Nanobody mutations at a helix-and-strand site on YafQ

A tryptophan on a strand near the N-terminus marks this site on YafQ, a bacterial mRNA interferase toxin. Around it lie aromatic and aliphatic side chains, and beyond them a helical face mixing polar and hydrophobic residues. All structures and outcomes here were computed, and none has been tested by experiment.

Target sequence: MLALVWSRRFKKDYARCLSQGKDMRTLDTLLSLLMNAKPLPPQYTDHPLKGEWAHYRDAHIEFDWILIYRIDRESKSLLLAALGSHSEIL

Starting nanobody: EVQLVESGGGLVQPGGSLRLSCVGSGRTFSFNIWGWYRQAPGQEPEFLARIWKTGVTDYADSVKGRFTISRDLAKSTVYLQMDYLKPEDTAVYYCNAIDMINSEEAWGQGTQVTVSS

Predicted starting complex, target first:
């Protein structure tokens, strides 16, 4: 079971997505799977990132709504780094 | 400041049931996540169940099928129904709430659950 940690950027991204009327239930479902260390179903197209985002992963909540996250196995934590569209983040 | 108060703990025989309550005060409507944890003496804290503001729930494998988290938003209350209790469920039970927007986390003081014949 992973402890939840979030960045200042994620906090701002979260508030923006909420104000945009995004379906936050779909985000909560993804976070539940990640926090329980469950395998992600294929629809999330979960994959590692490179370059500046090395060690982070990209999971698609919807077509152009993505979560950037990292798992720290030493501290047993799930770090939420960014949330939004590809153009808002990448 | 948000305060959380647990209640409903006590002594129960193996196979019995208890229902814990966690009552929040203050601005509990802004909280995203509510959870239950437990800690037995000499043990690390253990996550049990979590309910999100949206209604999504998840459970630790150790209690899945026996424990059920639920909520009454009008009463600012989260519940943990515990069925088929075993001696290894003996612990202090804590509720927790997280507000991701305001970066705030609150914990209750705990309620003792003892499962013994």
């Amino acid at each position: 079971m992973l402890a939840l940690v979030w960045s200042r950027r994620f906090k701002k991204d979260y508030a923006r997505c909420l104000s945009q009327g995004k379906d936050m239930r779909t985000l909560d479902t993804l976070l539940s799977l990640l926090m329980n260390a469950k395998p992600l179903p294929p629809q999330y197209t979960d994959h590692p990132l490179k370059g500046e985002w090395a060690h982070y992963r990209d999971a698609h909540i919807e077509f152009d709504w993505i979560l950037i996250y990292r798992i720290d196995r030493e501290s047993k934590s799930l770090l939420l780094a960014a949330l939004g569209s590809h153009s808002e983040i990448l | 400041e948000v305060q959380l108060v647990e209640s409903g703990g006590g002594l129960v025989q193996p196979g019995g049931s208890l229902r814990l309550s966690c009552v929040g005060s203050g601005r509990t409507f802004s909280f995203n996540i509510w959870g239950w944890y437990r800690q037995a003496p000499g043990q690390e804290p253990e996550f049990l169940a979590r309910i999100w503001k949206t209604g999504v729930t998840d459970y630790a494998d150790s209690v899945k099928g026996r424990f059920t988290i639920s909520r009454d938003l009008a009463k600012s209350t989260v519940y943990l129904q515990m069925d088929y209790l075993k001696p290894e469920d003996t612990a202090v039970y804590y509720c927790n709430a997280i507000d991701m927007i305001n970066s705030e986390e609150a914990w209750g003081q705990g309620t003792q659950v003892t499962v013994s014949s």

Numbering runs sequentially along each chain and follows no antibody scheme. At the start, the binder's CDR2 lay along the target's M24 to N36, while CDR3 met the target's L4, W6, F10, K11 and Y14. Each step mutated the baseline, meaning the best design up to that point.

The R50K variant, altered in CDR2, was predicted to bind more weakly than the baseline. Arginine had rested against the target's M35, whereas lysine touched M1. Binder T54 and V56 also lost their packing against target D28, and binder D61 its salt bridge to target K38. The charge was unchanged, so arginine's reach or flat head probably mattered. R50 stayed.

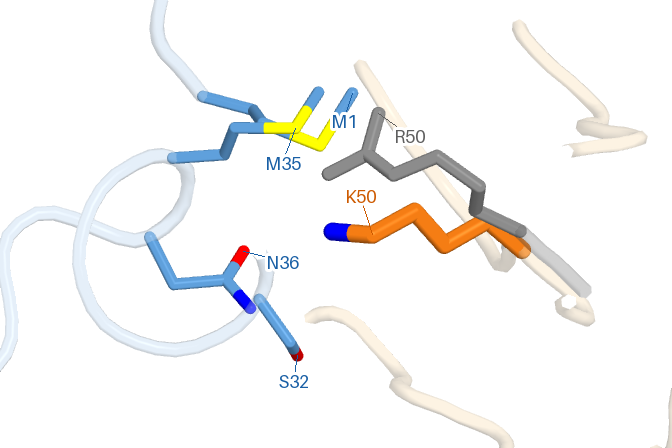
R50K near target M1, S32, M35 and N36, with the old side chain gray, the new one orange and target residues blue. In every panel, a dashed line is a polar contact in that particular model; the text goes by what most predictions agree on, which may be fewer bonds.

The predicted affinity of the T54N and S103E variant decreased sharply. In CDR2, T54 had nestled against the target's M24, R25 and D28, hydrogen bonding to the last two, while S103 in CDR3 had bonded to target K11. The variant could not be placed reliably, leaving the cause unresolved, and both mutations were dropped.

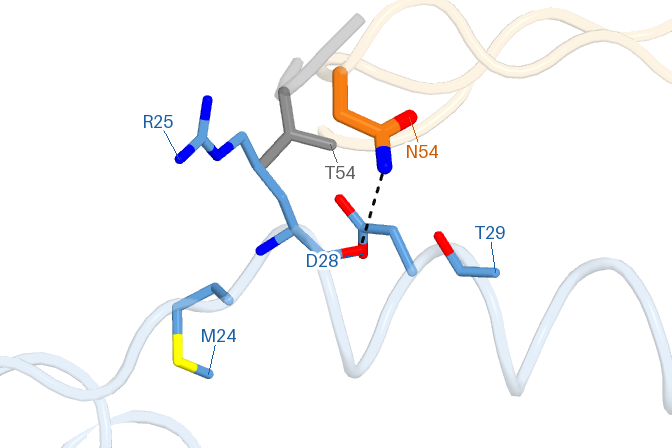
T54N beside target M24, R25, D28 and T29.

The computed outcome of V56I with D58E, both in CDR2, was a loss in binding. Isoleucine touched target D28 as valine had. Glutamate kept the hydrogen bond to target S32 and added one to N36, but binder D61 lost its salt bridge to target K38. The longer side chains may have shifted the binder, and neither was kept.

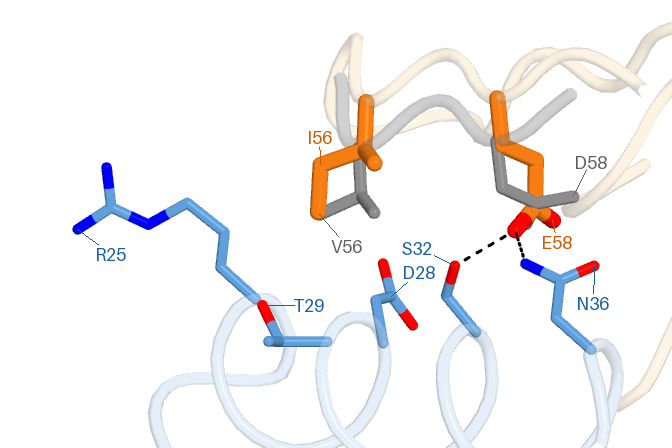
D58E and V56I with target R25, D28, T29, S32 and N36.

With R50K and I98M introduced, predicted affinity fell steeply, and the pair was discarded. R50 had contacted the target's M35, and I98 in CDR3 its W6, but the variant had no dependable binding position. R50K alone had cost less, which suggests that the flexible methionine added to the damage.

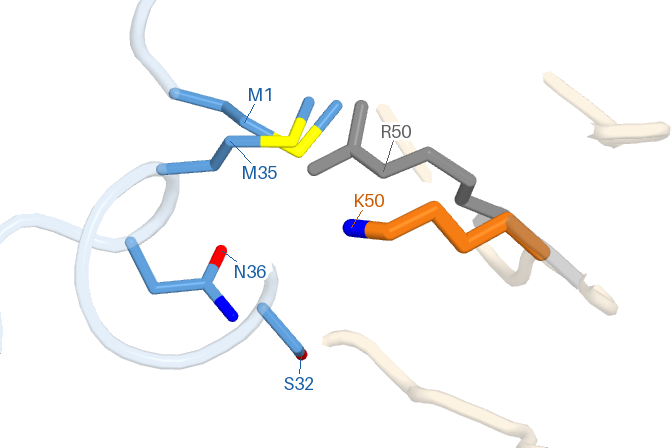
R50K among target M1, S32, M35 and N36.

T54S with Y59L, both in CDR2, appeared inconsequential for predicted binding. Serine gave up threonine's contact with target M24 but still touched R25 and hydrogen bonded to D28, so the hydroxyl may be the useful part. Y59 had only grazed target N36, and leucine made no lasting contact. The baseline was unchanged.

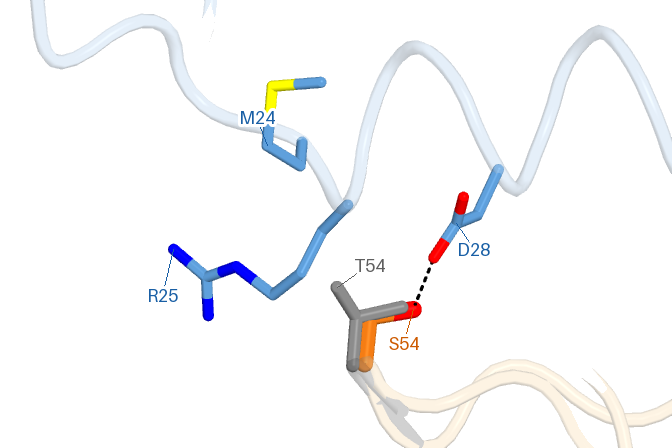
T54S next to target M24, R25 and D28.

With W52R and N102Y, modelled binding weakened greatly, and neither was retained. W52 in CDR2 had covered the target's D28, L31 and M35, while N102 in CDR3 had no consistent partner. No trustworthy complex emerged. A charged side chain over leucine and methionine is a plausible cause, although the mutations were not separated.

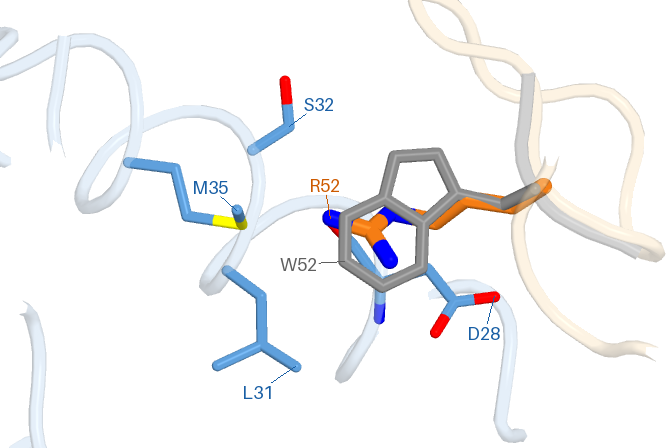
W52R laid onto the earlier design's pose, with target D28, L31, S32 and M35.

Against the baseline, the D58N variant was predicted to be the weaker binder. Aspartate had hydrogen bonded to the target's S32 and pressed against N36, while the variant's placement was uncertain. Asparagine is nearly the same size, so the charge or hydrogen-bond accepting ability of the carboxylate likely counted. D58 remained.

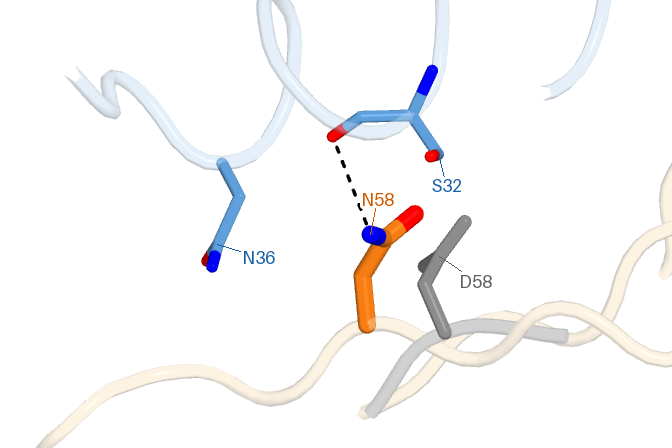
D58N beside target S32 and N36.

The predicted affinity of the W52F and I101L variant increased. Phenylalanine kept tryptophan's contacts with target D28 and L31 and exchanged M35 for S32. In CDR3, isoleucine had reached only target Y14, whereas leucine also met A15 and L18. This wider hydrophobic coverage may have offset losing the links from binder D61 to target K38 and from binder S103 to target K11. The pair became the baseline, with credit undivided.

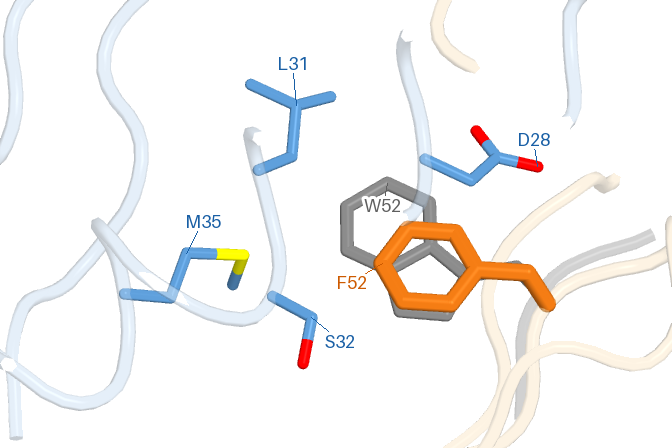
W52F against target D28, L31, S32 and M35.

The outcome of F52I with L101N was a large predicted loss in binding, so both were rejected. The ring had lain over target D28, L31 and S32, and the leucine over Y14, A15 and L18. The variant had no credible docked position. Removing a flat ring and putting a polar amide on a hydrophobic patch could each have contributed.

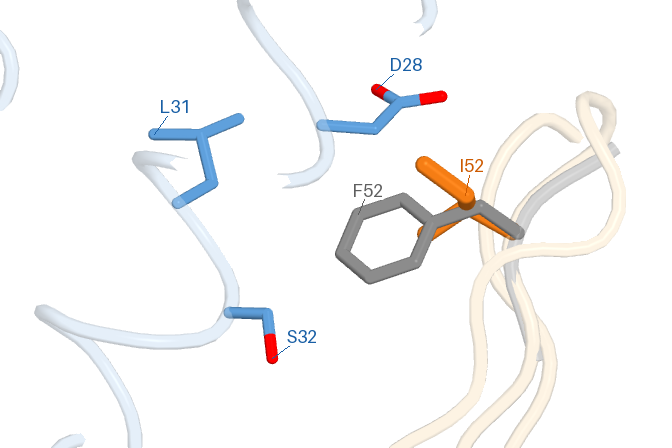
F52I laid onto the earlier design's pose, with target D28, L31 and S32.

With R50Y and D58Y introduced, computed affinity fell. Y50 kept arginine's contact with target M35, reached M1 and hydrogen bonded to S32 and N36. Y58 lay against target N36 and K38 but lacked aspartate's bonds to S32 and N36, and binder L101 slipped off target L18. The new contacts apparently did not replace the charged pair, which stayed.

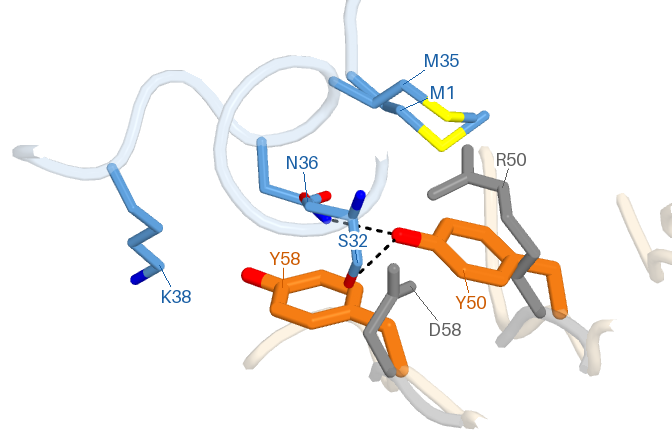
R50Y and D58Y with target M1, S32, M35, N36 and K38.

N32K with F52S appeared strongly detrimental to predicted binding and was set aside. The binder's N32, in CDR1, had hydrogen bonded to target Y14, and F52 had covered target D28, L31 and S32. The modelled arrangement was unreliable. As in the earlier pairs that removed the ring at position 52, the second mutation prevented a firm attribution.

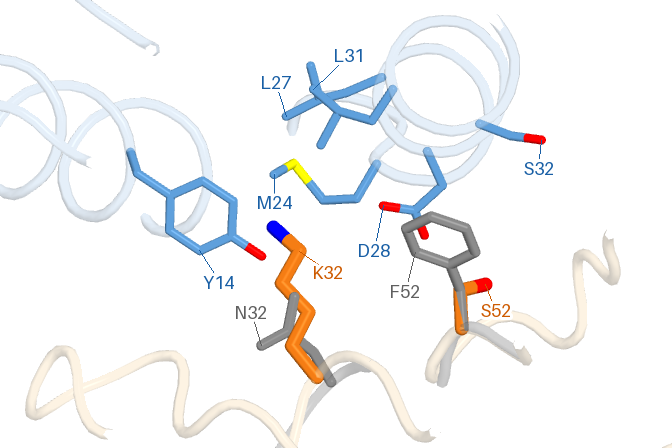
F52S and N32K laid onto the earlier design's pose, with target Y14, M24, L27, D28, L31 and S32.

With L101A, predicted binding weakened. Leucine had spanned the target's Y14, A15 and L18, but alanine only brushed Y14. A methyl group was probably too short to cover this hydrophobic stretch of helix, and leucine was retained.

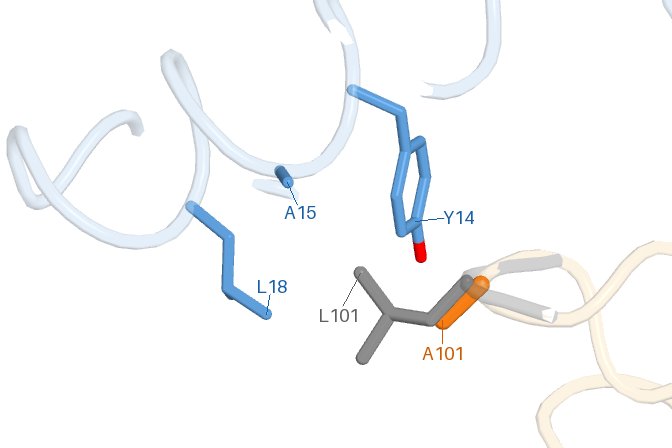
L101A facing target Y14, A15 and L18.

The variant carrying I98L and M100Y in CDR3 was predicted to bind more tightly than the baseline. Position 98 moved from the target's W6 to L4. Tyrosine kept methionine's contacts with target L4, F10 and Y14 and added W6, with a backbone hydrogen bond there too, although binder L101 lost target L18. A ring plausibly suited this aromatic cluster, but the mutations were not separated. Both entered the baseline.

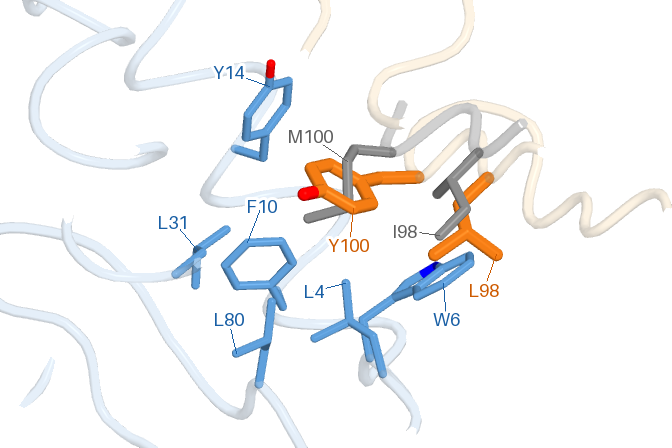
M100Y and I98L with target L4, W6, F10, Y14, L31 and L80.

The S103G variant's predicted affinity decreased. Serine and glycine both only skimmed the target's W6 and K11, so direct contacts explained little. However, a backbone hydrogen bond between binder L101 and target K11 disappeared, suggesting that glycine loosened CDR3. Serine stayed.

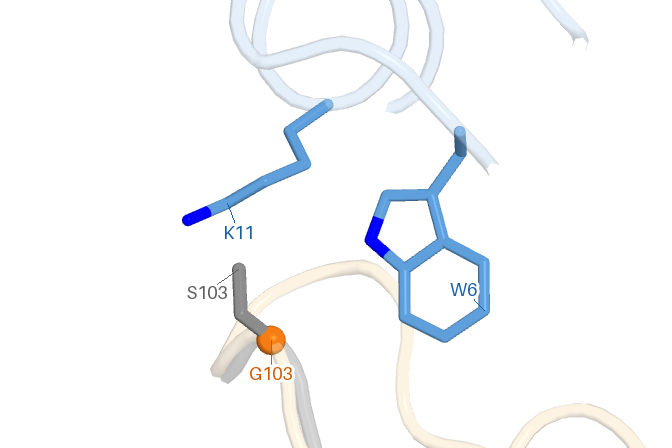
S103G near target W6 and K11.

The computed outcome of L101I, a return to the starting residue, was a loss in binding. Leucine had touched target Y14 and A15 and made the backbone bond to K11. Isoleucine held only Y14, though binder S103 regained its bond to target K11. Branching next to the backbone seemed to fit this helix less well. L101 remained, and probably had contributed to the earlier gain alongside W52F.

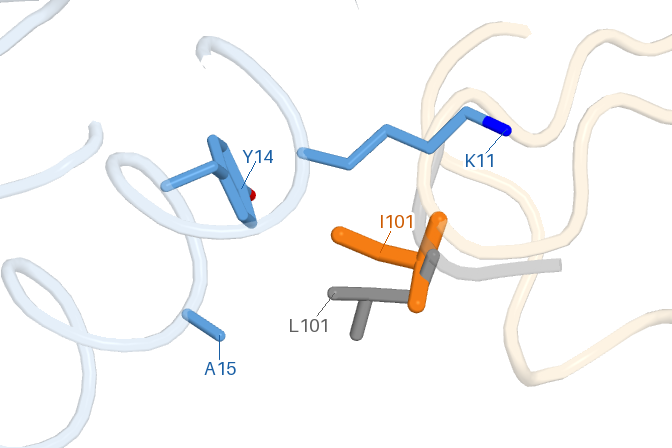
L101I beside target K11, Y14 and A15.

With V56R introduced, predicted affinity fell sharply, and valine was kept. Valine had rested on target D28. Arginine formed no salt bridge with that aspartate, instead reaching target T29 and hydrogen bonding to S32. Binder F52 lost target L31, and binder T54 lost its packing on target M24 and D28, so the long side chain probably displaced CDR2.

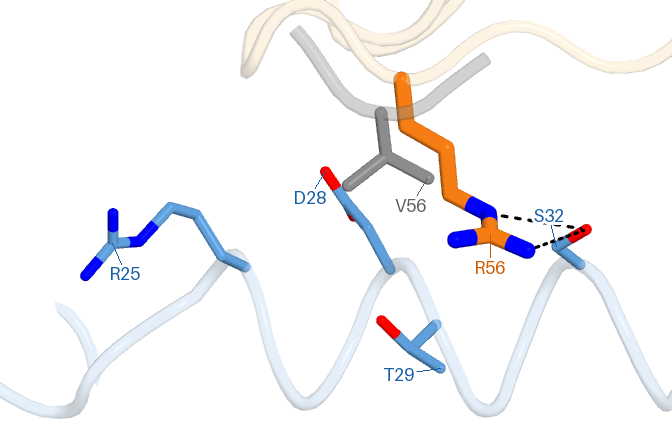
V56R with target R25, D28, T29 and S32.

Y100F appeared beneficial to predicted binding. Phenylalanine preserved tyrosine's contacts with the target's L4, W6, F10 and Y14, including the backbone bond to W6, and also reached L31 and L80. Without a hydroxyl to accommodate, the ring could presumably settle further among these leucines. The mutation joined the baseline.

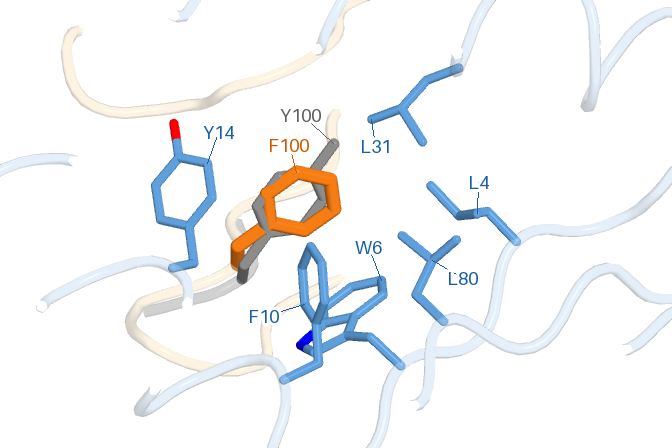
Y100F among target L4, W6, F10, Y14, L31 and L80.

With S103F, modelled binding weakened. Where serine had scarcely met target W6 and K11, phenylalanine lay against both and against S7 and R8, but binder F100 lost target L80. Extra bulk at the rim may have drawn that ring out of its pocket, and the mutation was dropped.

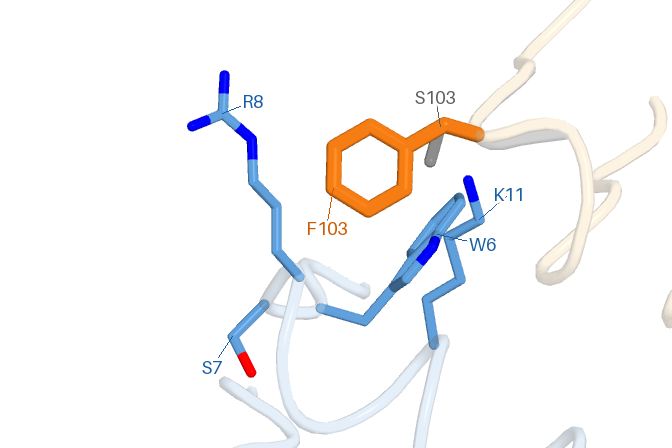
S103F against target W6, S7, R8 and K11.

The best design overall came from the Y100F step and was predicted to bind far better than the start, with a confidently modelled interface. It carried W52F, I98L, M100F and I101L.

Final nanobody: EVQLVESGGGLVQPGGSLRLSCVGSGRTFSFNIWGWYRQAPGQEPEFLARIFKTGVTDYADSVKGRFTISRDLAKSTVYLQMDYLKPEDTAVYYCNALDFLNSEEAWGQGTQVTVSS

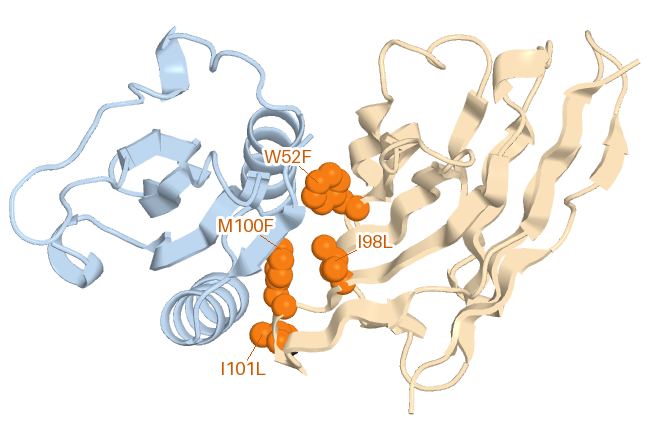
The final complex, with the target pale blue, the binder pale orange and side chains that differ from the start as orange spheres.

The predictions favored hydrophobic side chains from CDR3, notably phenylalanine at binder position 100 in the pocket of target L4, W6, F10, Y14, L31 and L80. Leucine at 101 suited the target's Y14 and A15 better than isoleucine or alanine. Leucine at 98, against target L4 and W6, was favored only as part of a pair, and binder N32 retained its hydrogen bond to target Y14.

Along the target's D28 to N36, the predictions favored an aromatic ring at binder position 52, though every change there came with another. They also favored a small hydroxyl-bearing residue at 54 for target D28, compact valine at 56, and R50 and D58 for the surface around target S32, M35 and N36. They disfavored lysine at 50, arginine at 56, asparagine at 58, and glycine or phenylalanine at 103. Added contacts at the edges tended to count against predicted binding when they came at the expense of existing hydrophobic packing.